Side-chain swaps in a minibinder against archaeal ribosomal protein uS5

The starting design was a 94-residue minibinder of strands and helices, with no reliably predicted position on its target, the archaeal small ribosomal subunit protein uS5. All structures and outcomes described here were computed, not measured.

Target sequence: MHVGVVQKQTDAGELTRFSAIVACGDEHGWFGIGRGKAAQMRLAIDKATRDAMLNIIPVKLGCGSWECRCNVQHSVPFKVVGKGGSVKIEIIPGPRGLGLVAGANVTMMLRLAGIRDAWTRTFGSTSTMSSTALAVYNALRNTYSIG

Starting design: DRILRINIIIVIPDDDDDDDDYEAVRPGSATVGKNDNIKEAIAKVVEKAASKSPDKFKKNEDDIVDAFADLVKAVKKNRGADSVVIQVQILVKR

Predicted starting complex, target first:
């Protein structure tokens, strides 16, 4: 247990703030993220849950790979780009069977949205989960932004 | 037969450190079917996470189970899911 007394960074004498990030999806073209911070962990989770439910977006799935040209919705229909803080991510259509070429956290979020095959490129040296999640979310929003 | 997946990532940041390295605690997932007890399924996943987590997480275990159960109920009602798969990942700042 970290028992260190943080005497300068609390508004009401609370020692610690908890942060929660909720990522949800149905693997069928819906994806959402939410964030919450609070002095109590339950409140942080409740806020993140509420935020995620308000930010669920449709994700357009398709086959954007020139190699595949199938009617299976296993990837993104075209390259999409998203930014979160200092992190930028590109999600590029991949052929069937490629799998997700991404770090573990990005892979988990793409699976939630229903993307099974894609190349990714990440720019930015920050490894913060919040920035990465926001970058993925914004990229996935752009699958429908050209509609 | 609709299955919804929820990944919950809890981040417990400490202040005053630009180098935000996090240790992942991955207790796995639980499937909550239409006849399953939501709290029981979630408690198993949360108990695994608590055994490897800082005291801040352990002290909040029951509240976390309640919050996750409320999330599952809301998602099942709002999306009409038959089953929900919950995956919990906890990132703890080192």
């Amino acid at each position: 247990m970290h028992v260190g007394v943080v005497q300068k960074q609390t508004d009401a004498g609370e020692l610690t703030r908890f942060s929660a990030i909720v990522a949800c999806g149905d693997e069928h073209g819906w994806f959402g993220i939410g964030r919450g911070k609070a002095a109590q962990m339950r409140l942080a989770i409740d806020k993140a849950t509420r935020d995620a439910m308000l930010n669920i977006i449709p994700v357009k799935l398709g086959c954007g790979s020139w190699e595949c040209r199938c009617n299976v919705q296993h990837s993104v229909p075209f390259k999409v780009v998203g930014k979160g803080g200092s992190v930028k991510i590109e999600i590029i259509p991949g052929p069937r069977g490629l799998g997700l070429v991404a770090g573990a956290n990005v892979t988990m979020m793409l699976r939630l949205a229903g993307i099974r095959d894609a190349w990714t490129r990440t720019f930015g040296s920050t490894s913060t989960m919040s920035s990465t999640a926001l970058a993925v979310y914004n990229a996935l929003r752009n699958t429908y932004s050209i509609g | 037969d609709r299955i919804l997946r929820i990944n919950i990532i809890i981040v417990i940041p400490d202040d005053d450190d630009d180098d935000d390295d996090y240790e992942a605690v991955r207790p796995g997932s639980a499937t909550v079917g239409k006849n399953d007890n939501i709290k029981e399924a979630i408690a198993k996943v949360v108990e695994k996470a608590a055994s490897k987590s800082p005291d801040k997480f352990k002290k909040n275990e029951d509240d976390i189970v309640d919050a996750f159960a409320d999330l599952v109920k809301a998602v099942k009602k709002n999306r009409g899911a038959d089953s929900v798969v919950i995956q919990v990942q906890i990132l703890v700042k080192r």

Each mutant was made from, and compared with, the current lead, meaning the best design so far. Residues belong to the binder unless identified as the target's.

1. The first mutant combined Val11→Leu in the first strand with Phe68→Tyr in the second helix. Neither original residue had contacts that could be assigned. In the presence of these swaps, predicted binding appeared diminished, and the starting design remained the current lead. The mutant also lacked a settled position, so contacts could not explain the decline.

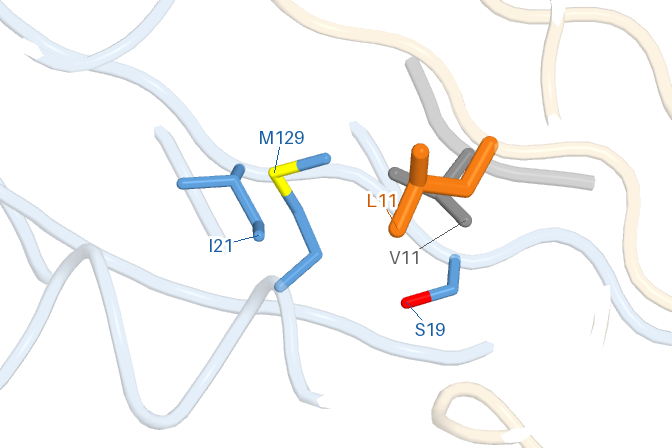
Val11→Leu near target Ser19, Ile21 and Met129, with the old side chain in gray, the new one in orange and target residues in blue. Here and below, any dashes link polar atoms that lie close in one sampled model; the text follows the consensus of the predictions, so the two can differ.

2. Ile8→Leu in the first strand was paired with Asp18→Glu in a loop, again with no earlier contacts to go on. In this binder, the swaps greatly boosted predicted binding, and both were carried forward. The binder now had a defined position: its first strand formed backbone hydrogen bonds with a target strand, and its second helix lay against a target helix. Leu8 packed against target Ile45, while Glu18 made no consistent contact. Leucine, which branches farther from the backbone than isoleucine, may have fitted this hydrophobic spot better, but neither swap was tested alone.

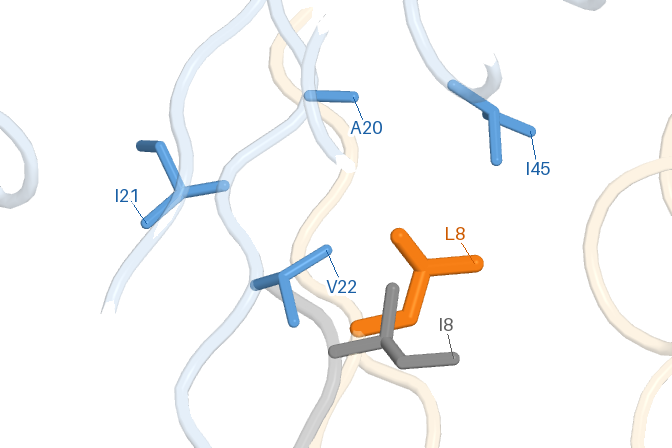
Ile8→Leu beside target Ala20, Ile21, Val22 and Ile45.

3. Asp16→Glu lengthened a loop residue with no stable target contact, and Leu71→Ile reshaped a second-helix residue that rested on target Val22 and Thr49. This mutant was expected to bind far less avidly than the current lead and was dropped. It could no longer be placed with confidence. Isoleucine's β-branch suits helices less well and may have spoiled the packing, although the loop swap could have contributed.

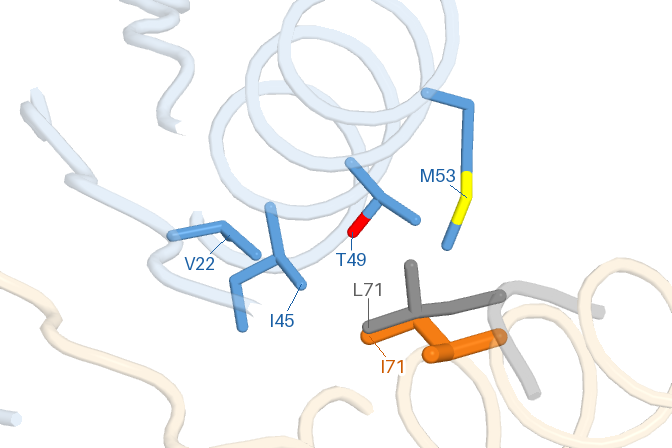
Leu71→Ile with target Val22, Ile45, Thr49 and Met53.

4. Ile10→Leu and Val11→Met changed neighbours in the first strand. Ile10 touched target Met41, while Val11 lay against target Ser19 and shared a backbone hydrogen bond with it. With these swaps, modelled binding appeared sharply diminished, and neither was kept. Leu10 reached target Ala20, Met41 and Ile45, but Met11 retained only the backbone bond. Packing was also lost between Ile9 and target Ile21, Asp63 and target Arg42, and Ile64 and target Ile45. The local gain apparently came at the expense of the wider fit.

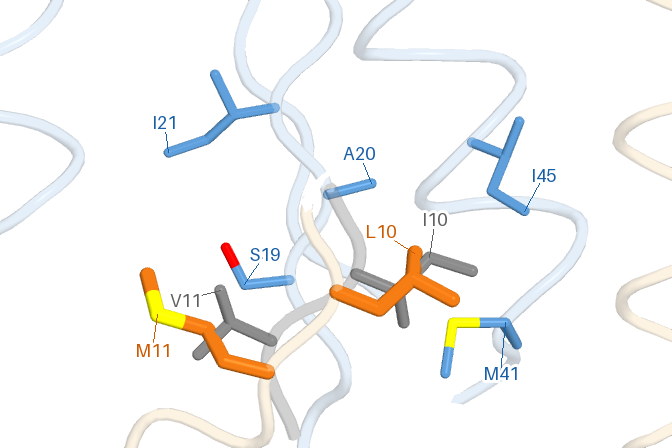
Ile10→Leu and Val11→Met with target Ser19, Ala20, Ile21, Met41 and Ile45.

5. Ile12→Val shortened a first-strand residue that contacted target Phe18 and Met41, and Pro13→Ser replaced the following loop residue, which grazed target Thr16 and Arg17. Together they greatly reduced predicted binding, so the current lead stood. The binder's placement became uncertain. Less hydrophobic bulk, a looser loop or both could have been responsible.

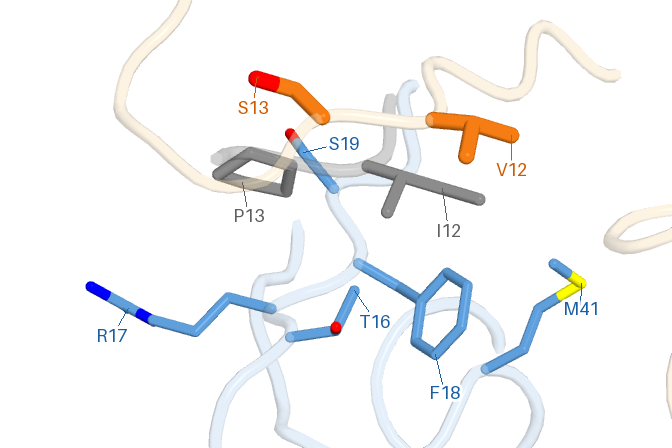
Ile12→Val and Pro13→Ser near target Thr16, Arg17, Phe18 and Met41.

6. Ile3→Arg altered a first-strand residue that brushed target Asp26, and Ala67→Arg a second-helix residue set against target Arg42 and Ile45. The mutant was predicted to bind about as avidly as the current lead and was not adopted. Arg3 still only brushed target Asp26. Arg67 kept alanine's partners and added a salt bridge to target Asp46, while a close approach of Asp70 to that same acid disappeared. The cost of ordering a long, positive side chain beside target Arg42 may have offset these gains.

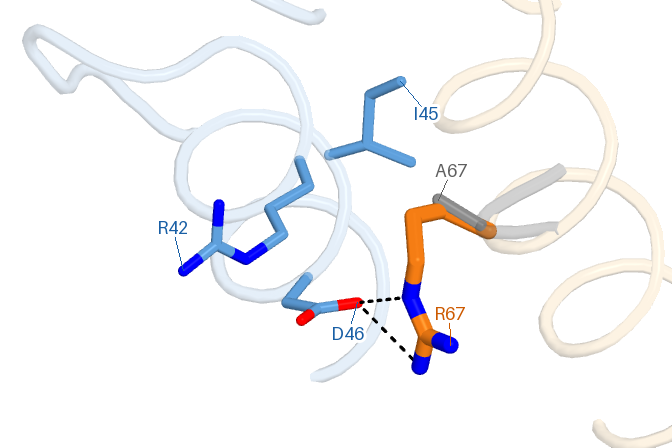
Ala67→Arg with target Arg42, Ile45 and Asp46.

7. Arg5→Gly removed a first-strand side chain that formed a salt bridge with target Glu27 and leaned on target Leu112. The backbone at this position hydrogen-bonded to target Gly25. In the presence of glycine, computed binding appeared greatly diminished, and Arg5 stayed. No dependable arrangement remained, probably because glycine both gave up the side-chain contacts and made the pairing strand more flexible.

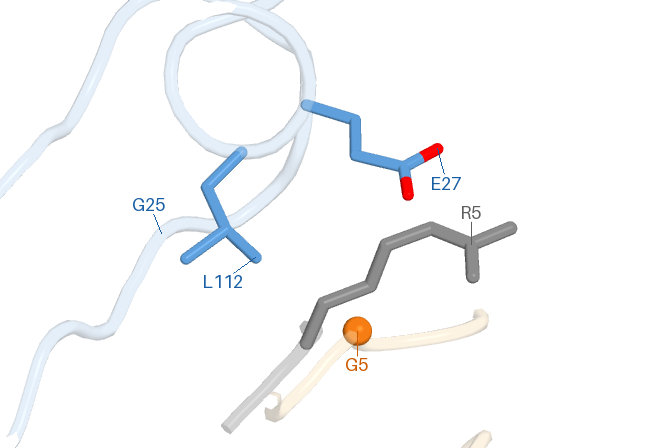
Arg5→Gly with target Gly25, Glu27 and Leu112.

8. Pro13→Ser was made alone, at the loop position that lightly touched target Thr16 and Arg17. In this binder, the swap steeply reduced predicted binding and was rejected. The complex lost its defined arrangement, so this change could by itself account for the result in mutant 5. Since proline touched so little, its value probably lay in restraining the backbone at the end of the strand.

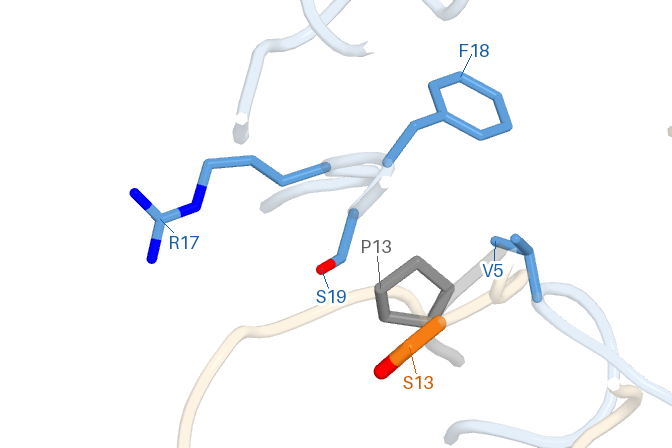
Pro13→Ser near target Val5, Arg17, Phe18 and Ser19.

9. Leu91→Tyr enlarged a fourth-strand residue that had no persistent target contact. The binder with tyrosine was expected to bind much less avidly than the current lead, and leucine was retained. The mutant had no reliable placement. Existing target contacts did not explain this, though the bulky ring may have crowded the binder's fold or the edge of the interface.

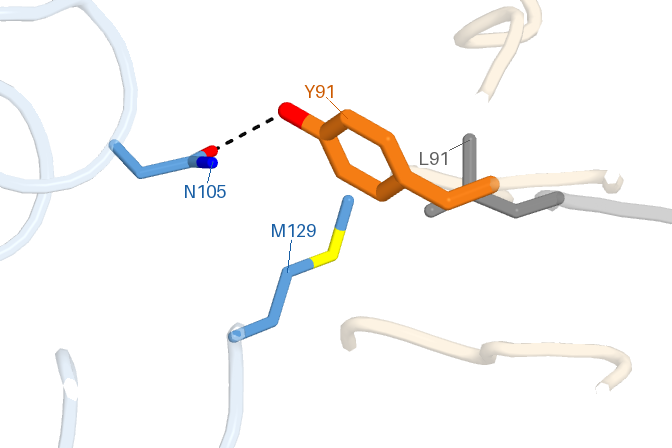
Leu91→Tyr near target Asn105 and Met129.

10. Ile3→Arg, at the fringe of target Asp26, was combined with Asn7→Leu in the same strand. Asn7 lay against target Met108 and made a backbone hydrogen bond with target Ala23. With both swaps present, predicted binding appeared severely diminished, and both were discarded. The binder's position was unresolved. Arg3 had been tolerated in mutant 6, which cast suspicion on Leu7 without proving it responsible. Asparagine's smaller, polar side chain may have suited this site despite the neighbouring methionine.

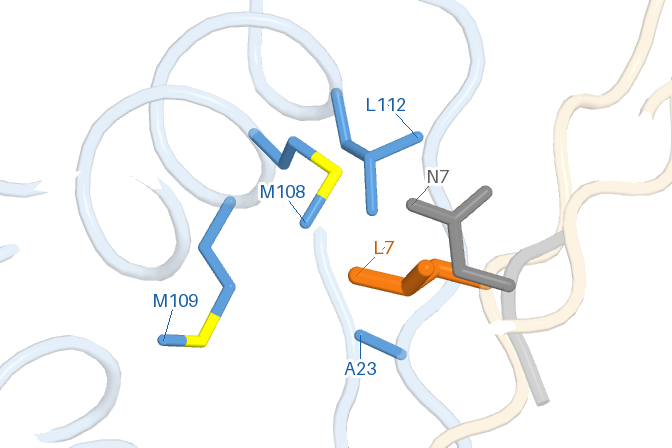
Asn7→Leu with target Ala23, Met108, Met109 and Leu112.

11. Ile6→Tyr changed a first-strand residue that skimmed target Val22, Ala23 and Cys24, while Asp15→His changed a loop residue without a regular target partner. The pair strongly reduced modelled binding, leaving the current lead unchanged. No contacts could be assigned afterwards. Tyrosine may have been too large to sit beside the paired strands, but its effect could not be separated from histidine's.

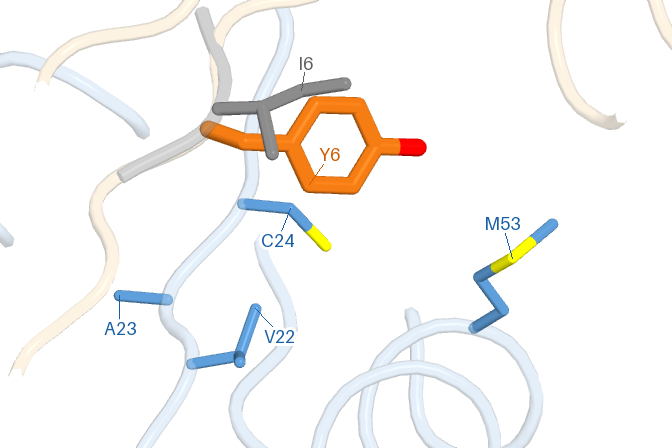
Ile6→Tyr with target Val22, Ala23, Cys24 and Met53.

12. Leu4→Ile moved the branch point of a first-strand side chain that lay against target Gly25 and Asp26. This mutant was predicted to bind more avidly than the current lead and replaced it. Ile4 now packed against target Trp30, and Val75 in the second helix gained contact with target Met53. The likely benefit was more hydrophobic packing, perhaps helped by isoleucine's preference for strands.

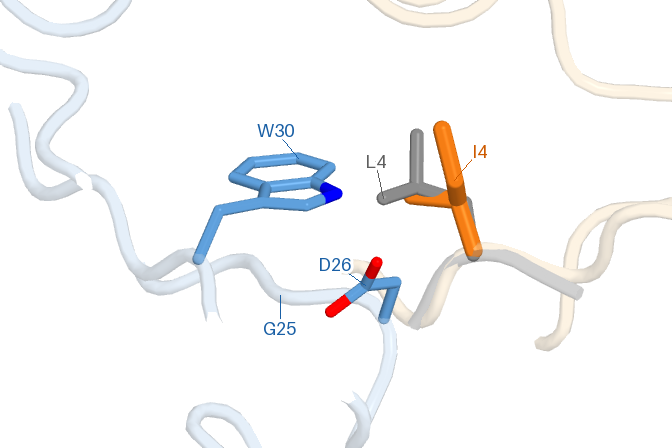
Leu4→Ile with target Gly25, Asp26 and Trp30.

13. Ile12→Phe put a ring at the strand position touching target Phe18 and Met41, and Pro27→Thr altered a loop residue with no steady target partner. In their presence, predicted binding appeared enhanced, and this mutant became the current lead. Phe12 lay against target Arg17 and Phe18, while Thr27 remained unengaged. Phe57 gained packing with target Phe18 and Met41, and Glu18 a backbone hydrogen bond to target Ser127, although Lys56 lost its hydrogen bond to target Thr16. An aromatic cluster around target Phe18 plausibly explained the gain, but the swaps were not separated.

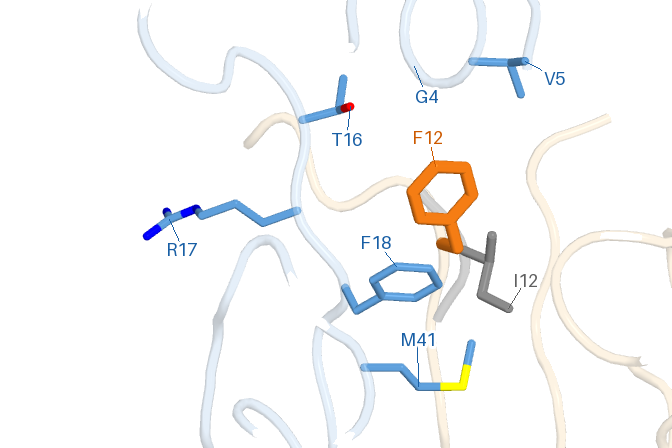
Ile12→Phe near target Thr16, Arg17, Phe18 and Met41.

14. Pro13→Ser was now made next to Phe12, where proline still grazed target Thr16 and Arg17. In this binder, the swap greatly reduced computed binding and was not kept. The binder shifted, and Ser13 only glanced off target Arg17. Neighbouring Asp14 lost its backbone hydrogen bond with target Arg17 and its packing against target Ser19 and Lys37. This supported the idea that proline held the loop in place for other residues to make contacts.

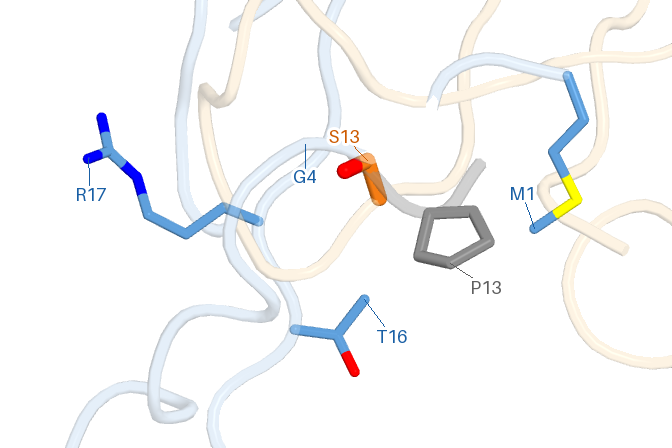
Pro13→Ser near target Met1, Gly4, Thr16 and Arg17.

15. Phe12→Val removed the ring resting on target Arg17 and Phe18, and Glu47→Asp shortened a first-helix residue with no lasting target contact. The mutant was expected to bind far less avidly than the current lead and was set aside. Its position could not be established. Valine was probably too small to support the aromatic cluster, though aspartate may also have weakened the helix.

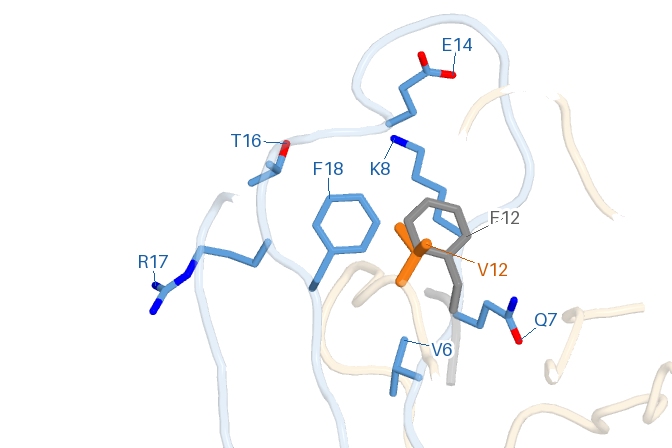
Phe12→Val with nearby target residues, including Thr16, Arg17 and Phe18.

The best design overall was mutant 13, which carried Leu4→Ile, Ile8→Leu, Ile12→Phe, Asp18→Glu and Pro27→Thr. It had a confidently modelled interface and was predicted to bind far better than the starting design.

Final design: DRIIRINLIIVFPDDDDEDDDYEAVRTGSATVGKNDNIKEAIAKVVEKAASKSPDKFKKNEDDIVDAFADLVKAVKKNRGADSVVIQVQILVKR

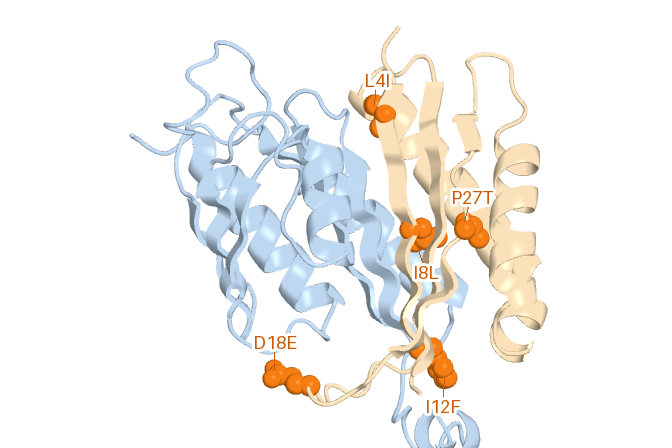
The final complex, with the target in pale blue, the binder in pale orange and side chains that differ from the start as orange spheres.

For this target, the predictions favored a binder strand that pairs with the target's own, through backbone hydrogen bonds from Arg5, Asn7, Ile9 and Val11 to target Gly25, Ala23, Ile21 and Ser19, respectively. They favored closely fitted hydrophobic side chains along it: Ile4 on target Trp30, Leu8 on target Ile45, Ile10 on target Met41 and aromatic Phe12 on target Phe18, followed by a rigid Pro13. Complementary charges flanked this stretch, with Arg5 meeting target Glu27, and Asp14 and Asp16 meeting target Lys37. The second helix supplied further hydrophobic packing, with Phe57 on target Phe18 and Met41, Leu71 on target Val22 and Thr49, and Val75 on target Met53.

The predictions disfavored glycine at binder position 5, serine at 13 and tyrosine at 91, each tested alone. Less certainly, because the swaps came in pairs, they argued against enlarging Ile6, replacing Asn7 with leucine, shrinking position 12, or reshaping Ile10, Val11 or Leu71. A mutant with an extra salt bridge to target Asp46 brought no predicted advantage.